# Editing a minibinder against an archaeal lipoate–protein ligase

The binder covered an exposed strand edge of lipoate–protein ligase from a Desulfurococcaceae archaeon, together with an adjoining loop and helix. All structures and outcomes described here were computed, and none was confirmed by experiment.

Target sequence: MSEALIICDEKKRVGGKIVKVCVKLRDDLVERVMISGDFFVDPAEKFEELLQELSCMRIRKDEVVTVVAELLKKKELEFSGVTTEDILEVLNKILQ

Starting binder, 63 residues: SKEREEAIKRLKKWAERNGYEVEVSPSGEYVKVQKKGERKKMYFFDLDYLKRFVKKVEKEENQ

Predicted structure:
Amino acid sequence: MSEALIICDEKKRVGGKIVKVCVKLRDDLVERVMISGDFFVDPAEKFEELLQELSCMRIRKDEVVTVVAELLKKKELEFSGVTTEDILEVLNKILQ
Amino acid sequence: SKEREEAIKRLKKWAERNGYEVEVSPSGEYVKVQKKGERKKMYFFDLDYLKRFVKKVEKEENQ
């Protein structure tokens, strides 16, 4: 079996906040997606549920952007300084 | 790690001075930062970005 790679990228909006996304990738399977940054998010409980759901995955890299997009939508999160589109854009760039 | 613990300690001191709360998750994997009286939070997973954030806010405080 192979070793996992951690691949990270970030985006800063002009005049805004930074979102950083890291992915733990083993072969073509994403095992973890990590989201951090100096943005604010509410409700905190729902975001923490999302982070936990993203912490142990076995999702093919060509499917993970769709899966994460659906999870983000389901949690009905309010971001300040960044958007869910920003998060997904960074994730997609990591996985190209 | 020792670097991570130092960064968190600096962040907690900054937070006390500026009306924020800092909490390390039960797993130890992320650091949460919240302004007192507000619901929303910031989240930091990696040491590199945590360190950059701490330097930034300390610099802004000293201006």

The binder's third strand paired with the target backbone at G37 and V41, while its second helix faced target E10, K20 and D38. Each variant was made from the current lead, initially the starting design, and edits were carried forward only where stated.

## R52K

Binder R52, in the second helix, formed a salt bridge with target E10, close to the like-charged K20. With the current lead as the baseline, R52K lowered predicted affinity. Lysine made no persistent contact, and binder F45 left target L51. Positive charge alone was apparently insufficient.

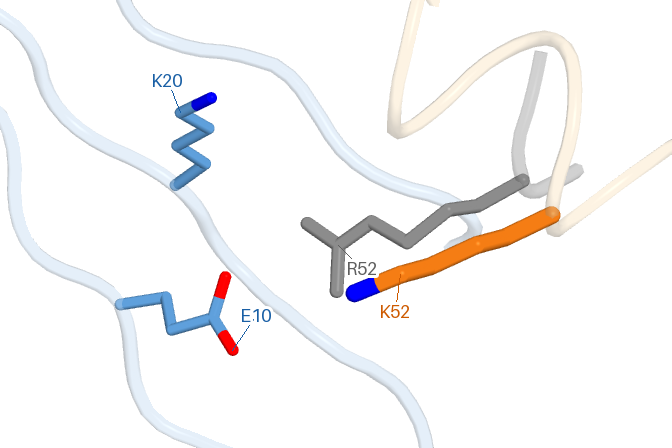
R52K with target E10 and K20, showing the old side chain in gray, the new in orange and target residues in blue. Throughout, dashed lines are the polar contacts of just the one model drawn; a bond that most other predictions lack is treated as absent in the text.

## R52Q

R52Q replaced the same E10-bridging arginine with a neutral amide. The binder's modelled hold loosened. Glutamine also found no lasting partner, suggesting that arginine's reach and broad charged tip both suited target E10.

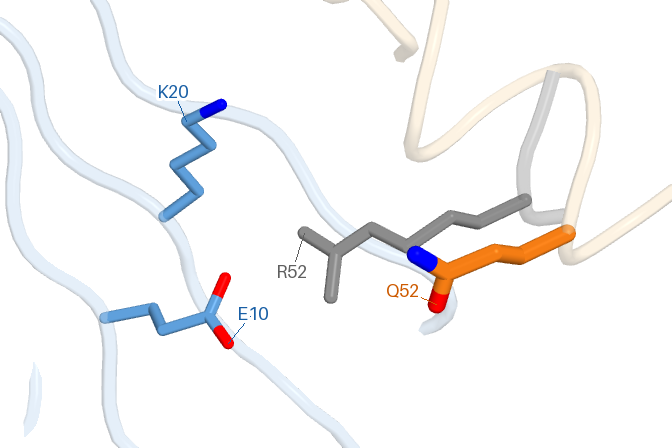
R52Q with target E10 and K20.

## M42L, F44I and D48N

In the binder's third strand, M42 rested against target D38 and F40, and F44 against G37; helical D48 grazed target K20. The variant combining M42L, F44I and D48N ranked far lower for predicted binding. It could not be placed reliably on the target, and the responsible edit was not resolved.

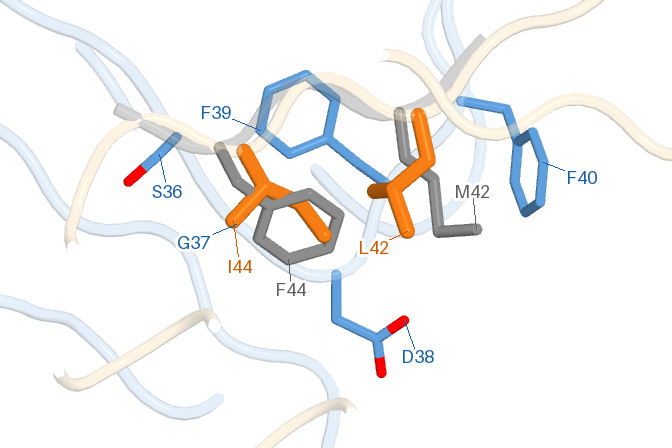
M42L and F44I with target residues S36 through F40.

## R39Y

Binder loop residue R39 lay against target D42 in a salt bridge. R39Y greatly weakened the computed association. No dependable binding arrangement emerged, possibly because tyrosine could not balance the aspartate's charge.

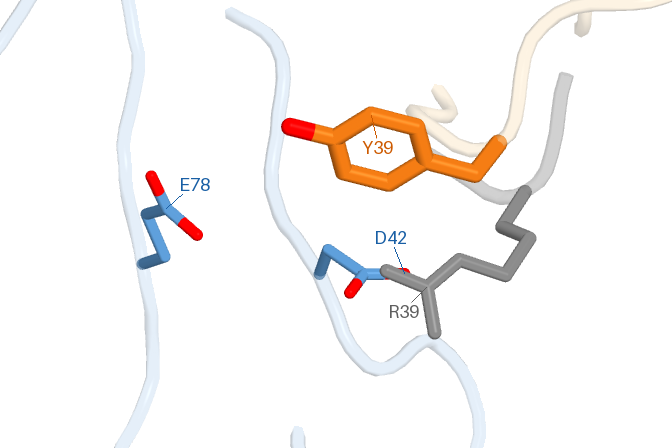
R39Y with target D42 and E78.

## E29Y

E29, in another binder loop, formed a salt bridge with target R32. Predicted binding by the E29Y variant trailed far behind the current lead. Tyrosine leaned on target R32 and M34, but its bulk may have suited this edge of the interface poorly.

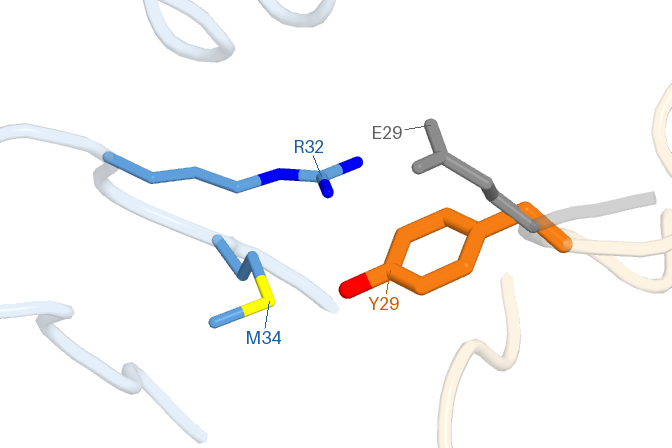
E29Y with target R32 and M34.

## Y43F

Binder Y43, in the third strand, sat among target V41, F47, E48 and L51. It hydrogen-bonded to E48 and the A44 backbone, and paired its own backbone with G37. Y43F raised predicted affinity and became the current lead. Phenylalanine retained the pairing and packing, replacing the side-chain hydrogen bonds with close contact against A44. In this largely hydrophobic pocket, the hydroxyl's bonds probably had not repaid the cost of removing it from water.

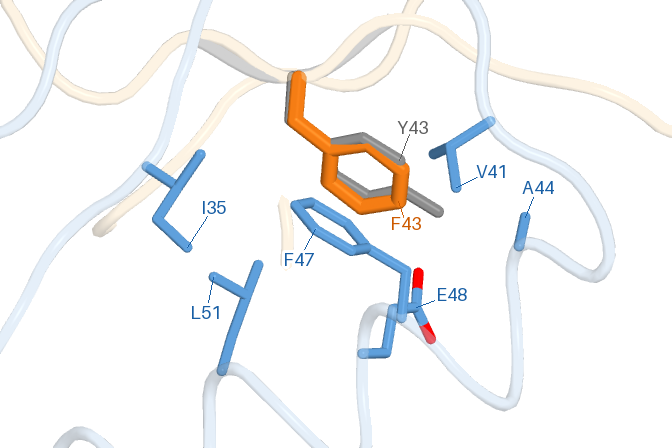
Y43F with target I35, V41, A44, F47, E48 and L51.

## M42K

Binder M42 lay across target D38 and F40. With M42K, the modelled hold loosened sharply. Lysine kept the F40 contact and formed a salt bridge with D38, but approached the positive target K17. Among other shifts, binder F43 and F44 lost their contacts with target G37, suggesting that the strand pairing had been disturbed.

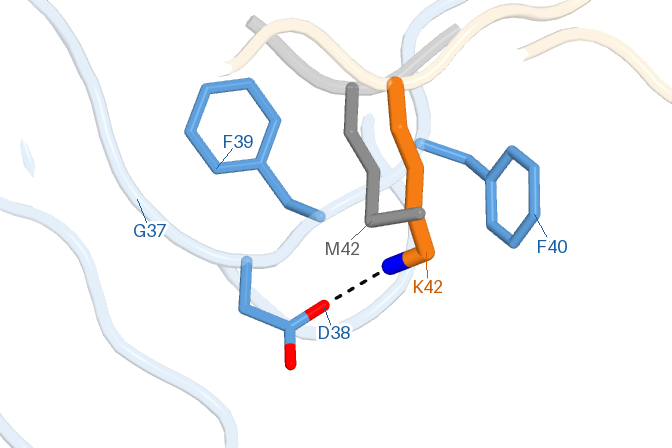
M42K with target G37, D38, F39 and F40.

## Y20A, E29L and F44L

Binder Y20, in the first strand, brushed target F40, while E29 bridged to target R32 and F44 covered target G37 and D38. The Y20A, E29L and F44L variant ranked far below the current lead in predicted binding. With no credible model of the complex, the loss could not be traced to one edit.

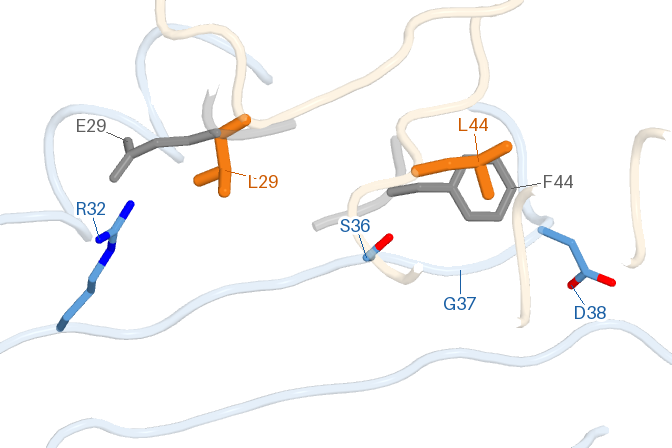
F44L and E29L with target R32, S36, G37 and D38.

## V33P

V33, in the binder's second strand, made only glancing contact with target F40. V33P left the computed association about the same and was not retained. Proline had no regular target contact, and the new backbone hydrogen bonds from binder residues 43 and 45 to target S36 brought no evident benefit.

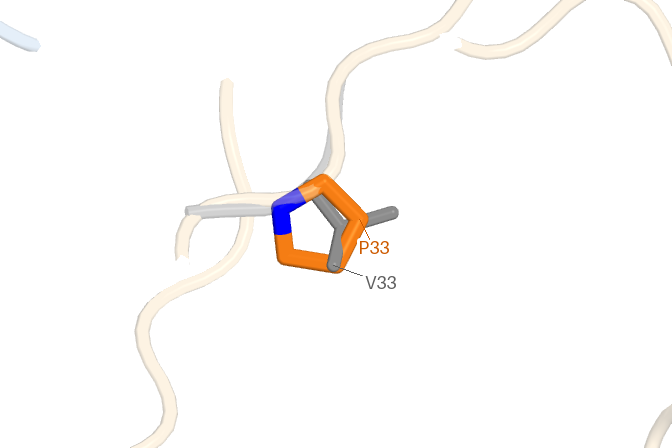
V33P, with no target residue near enough to be drawn.

## F45L

Binder F45, just beyond the third strand, rested on target M34 and S36. Predicted binding by the F45L variant surpassed that of the current lead, which it replaced. Leucine kept the M34 contact, and binder M42 gained one with target F39. Binder Y49 exchanged target G37 and D38 for E10 and K20. The smaller side chain may have let its neighbours settle more favorably.

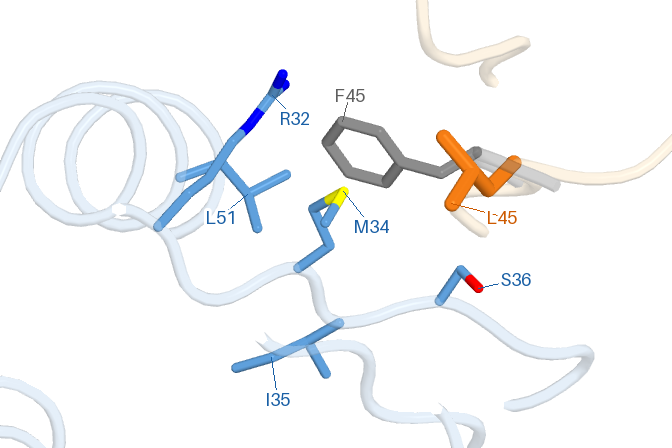
F45L with target R32, M34, I35, S36 and L51.

## K9E, E29S and Y49M

Binder K9, in the first helix, had no sustained target contact, and E29 bridged to target R32. Y49, in the second helix, touched target I18 and K20 and hydrogen-bonded to E10. Together, K9E, E29S and Y49M raised predicted affinity, and all were carried forward.

Neither E9 nor S29 engaged the target consistently, while M49 kept I18 and K20 but released E10. Among other changes, binder Y30 gained a hydrogen bond to target E48. Flexible methionine may have suited the nonpolar surface of I18 and the K20 stem, although no edit could be credited individually. The R32 salt bridge was evidently dispensable in this combination.

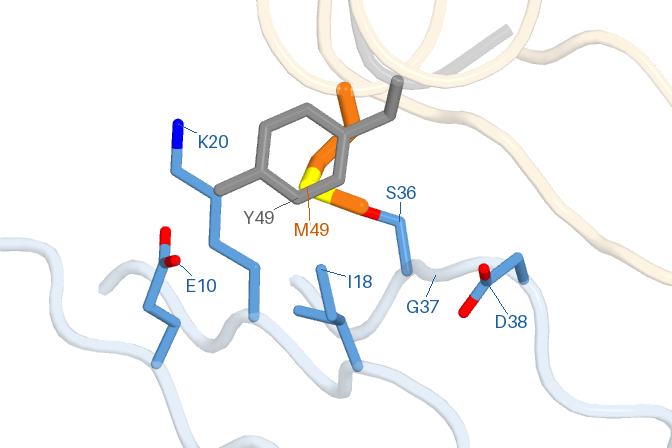
Y49M with target E10, I18, K20, S36, G37 and D38.

## K41F

Binder K41, in the third strand, paired with the target V41 backbone and lay against A44. With K41F, the modelled hold loosened greatly. Both interactions survived and a few others appeared nearby, so the contacts did not explain the loss.

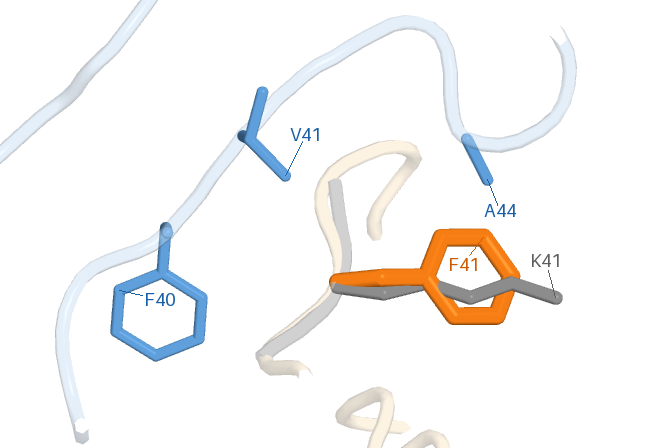
K41F with target F40, V41 and A44.

## K41R

K41R preserved the positive charge beside target V41 and A44. This variant ranked far lower for predicted binding. Arginine kept both contacts; binder Y30 lost its hydrogen bond to target E48, while binder K40 gained contacts with target D42 and S80. The cause remained unclear, though both replacements at position 41 were bulkier than lysine.

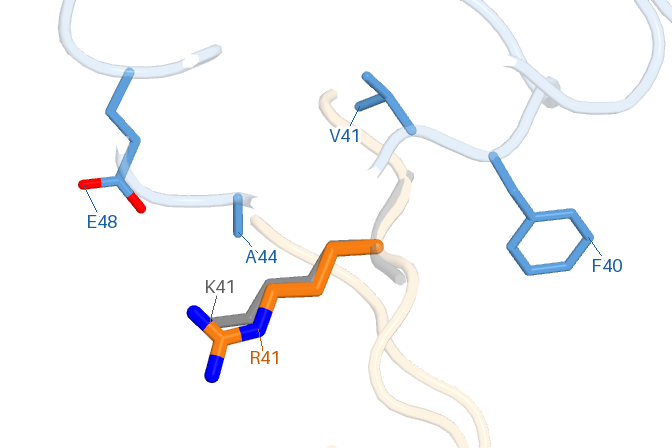
K41R with target F40, V41, A44 and E48.

## M42L

Here M42L alone altered the binder methionine spanning target D38 and F40. It severely weakened the computed association, leaving no trustworthy placement. This edit could therefore have accounted for the earlier result with F44I and D48N. Branched leucine perhaps failed to follow the surface as methionine did.

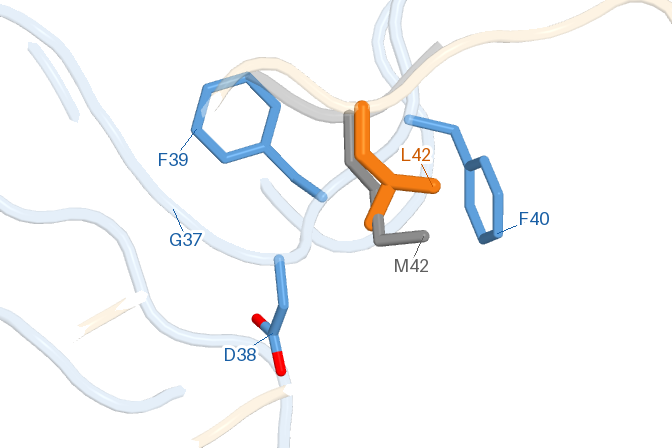
M42L with target G37, D38, F39 and F40.

## F43D

Binder F43 filled the pocket formed by target V41, A44, F47, E48 and L51. Predicted binding by the F43D variant fell far short of the current lead. The complex could not be modelled with confidence. Aspartate presumably left the pocket underfilled and put a negative charge beside E48.

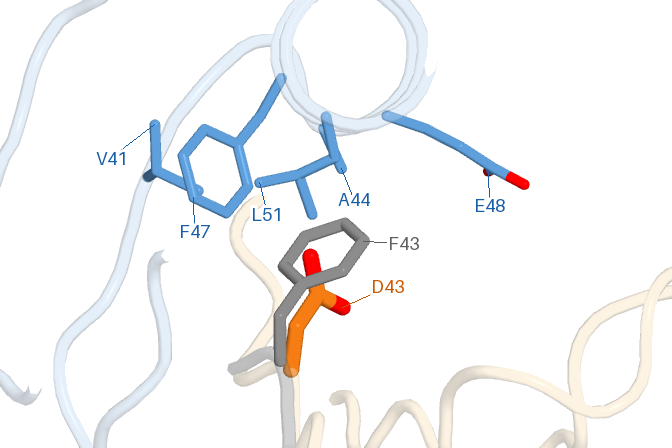
F43D with target V41, A44, F47, E48 and L51.

## Y20R, R39L and M42F

Binder Y20 skimmed target F40, R39 bridged to target D42, and M42 contacted target D38 and F40. Combining Y20R, R39L and M42F greatly lowered predicted affinity. R20 had no stable partner, L39 scarcely reached D42, and F42 lay against target A44 instead. Binder F44 now paired with target G37, hinting at a shifted strand, but the edits' effects could not be separated.

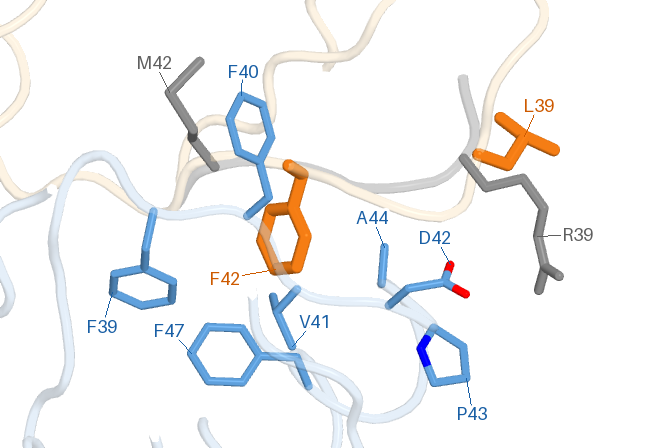
M42F and R39L with target F39, F40, V41, D42, P43, A44 and F47.

## The final design

The best design carried K9E, E29S, Y43F, F45L and Y49M. Its interface was modelled with confidence, and its predicted binding far exceeded that of the start.

Final sequence: SKEREEAIERLKKWAERNGYEVEVSPSGSYVKVQKKGERKKMFFLDLDMLKRFVKKVEKEENQ

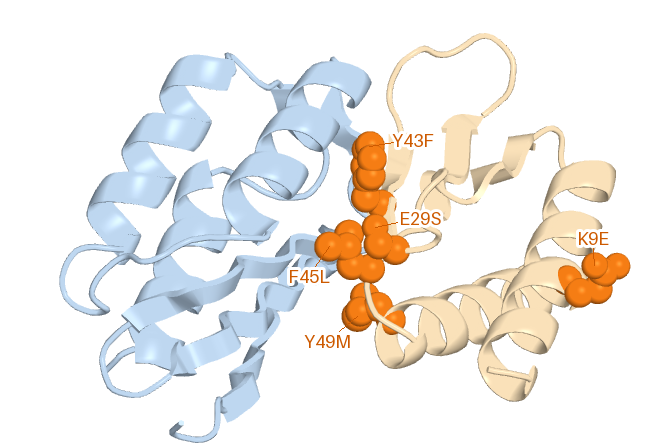
The final complex, with the target in pale blue, the binder in pale orange and side chains differing from the start as orange spheres.

## What the target wanted from a binder

The predictions favored a strand paired with target V41 and G37 through binder positions 41 and 43. They preferred lysine at 41, uncharged and flexible methionine at 42 over target D38 and F40, and phenylalanine at 43 in the hydrophobic pocket. Leucine at 45 suited target M34. Binder F44 stayed in place, and M49 and S29 were accepted, but these positions were less clearly resolved because the relevant edits came in groups.

Around this core, the models favored arginines at binder positions 39 and 52, facing target D42 and E10. Salt bridges from binder K32, D46 and K56 to target E48, K20 and D38, respectively, were present but never tested.

The predictions argued against a polar or charged side chain at 43, tyrosine at 29, and every replacement tried at 39, 41, 42 and 52. Even conservative exchanges between lysine and arginine, or from methionine to leucine, were predicted to cost affinity.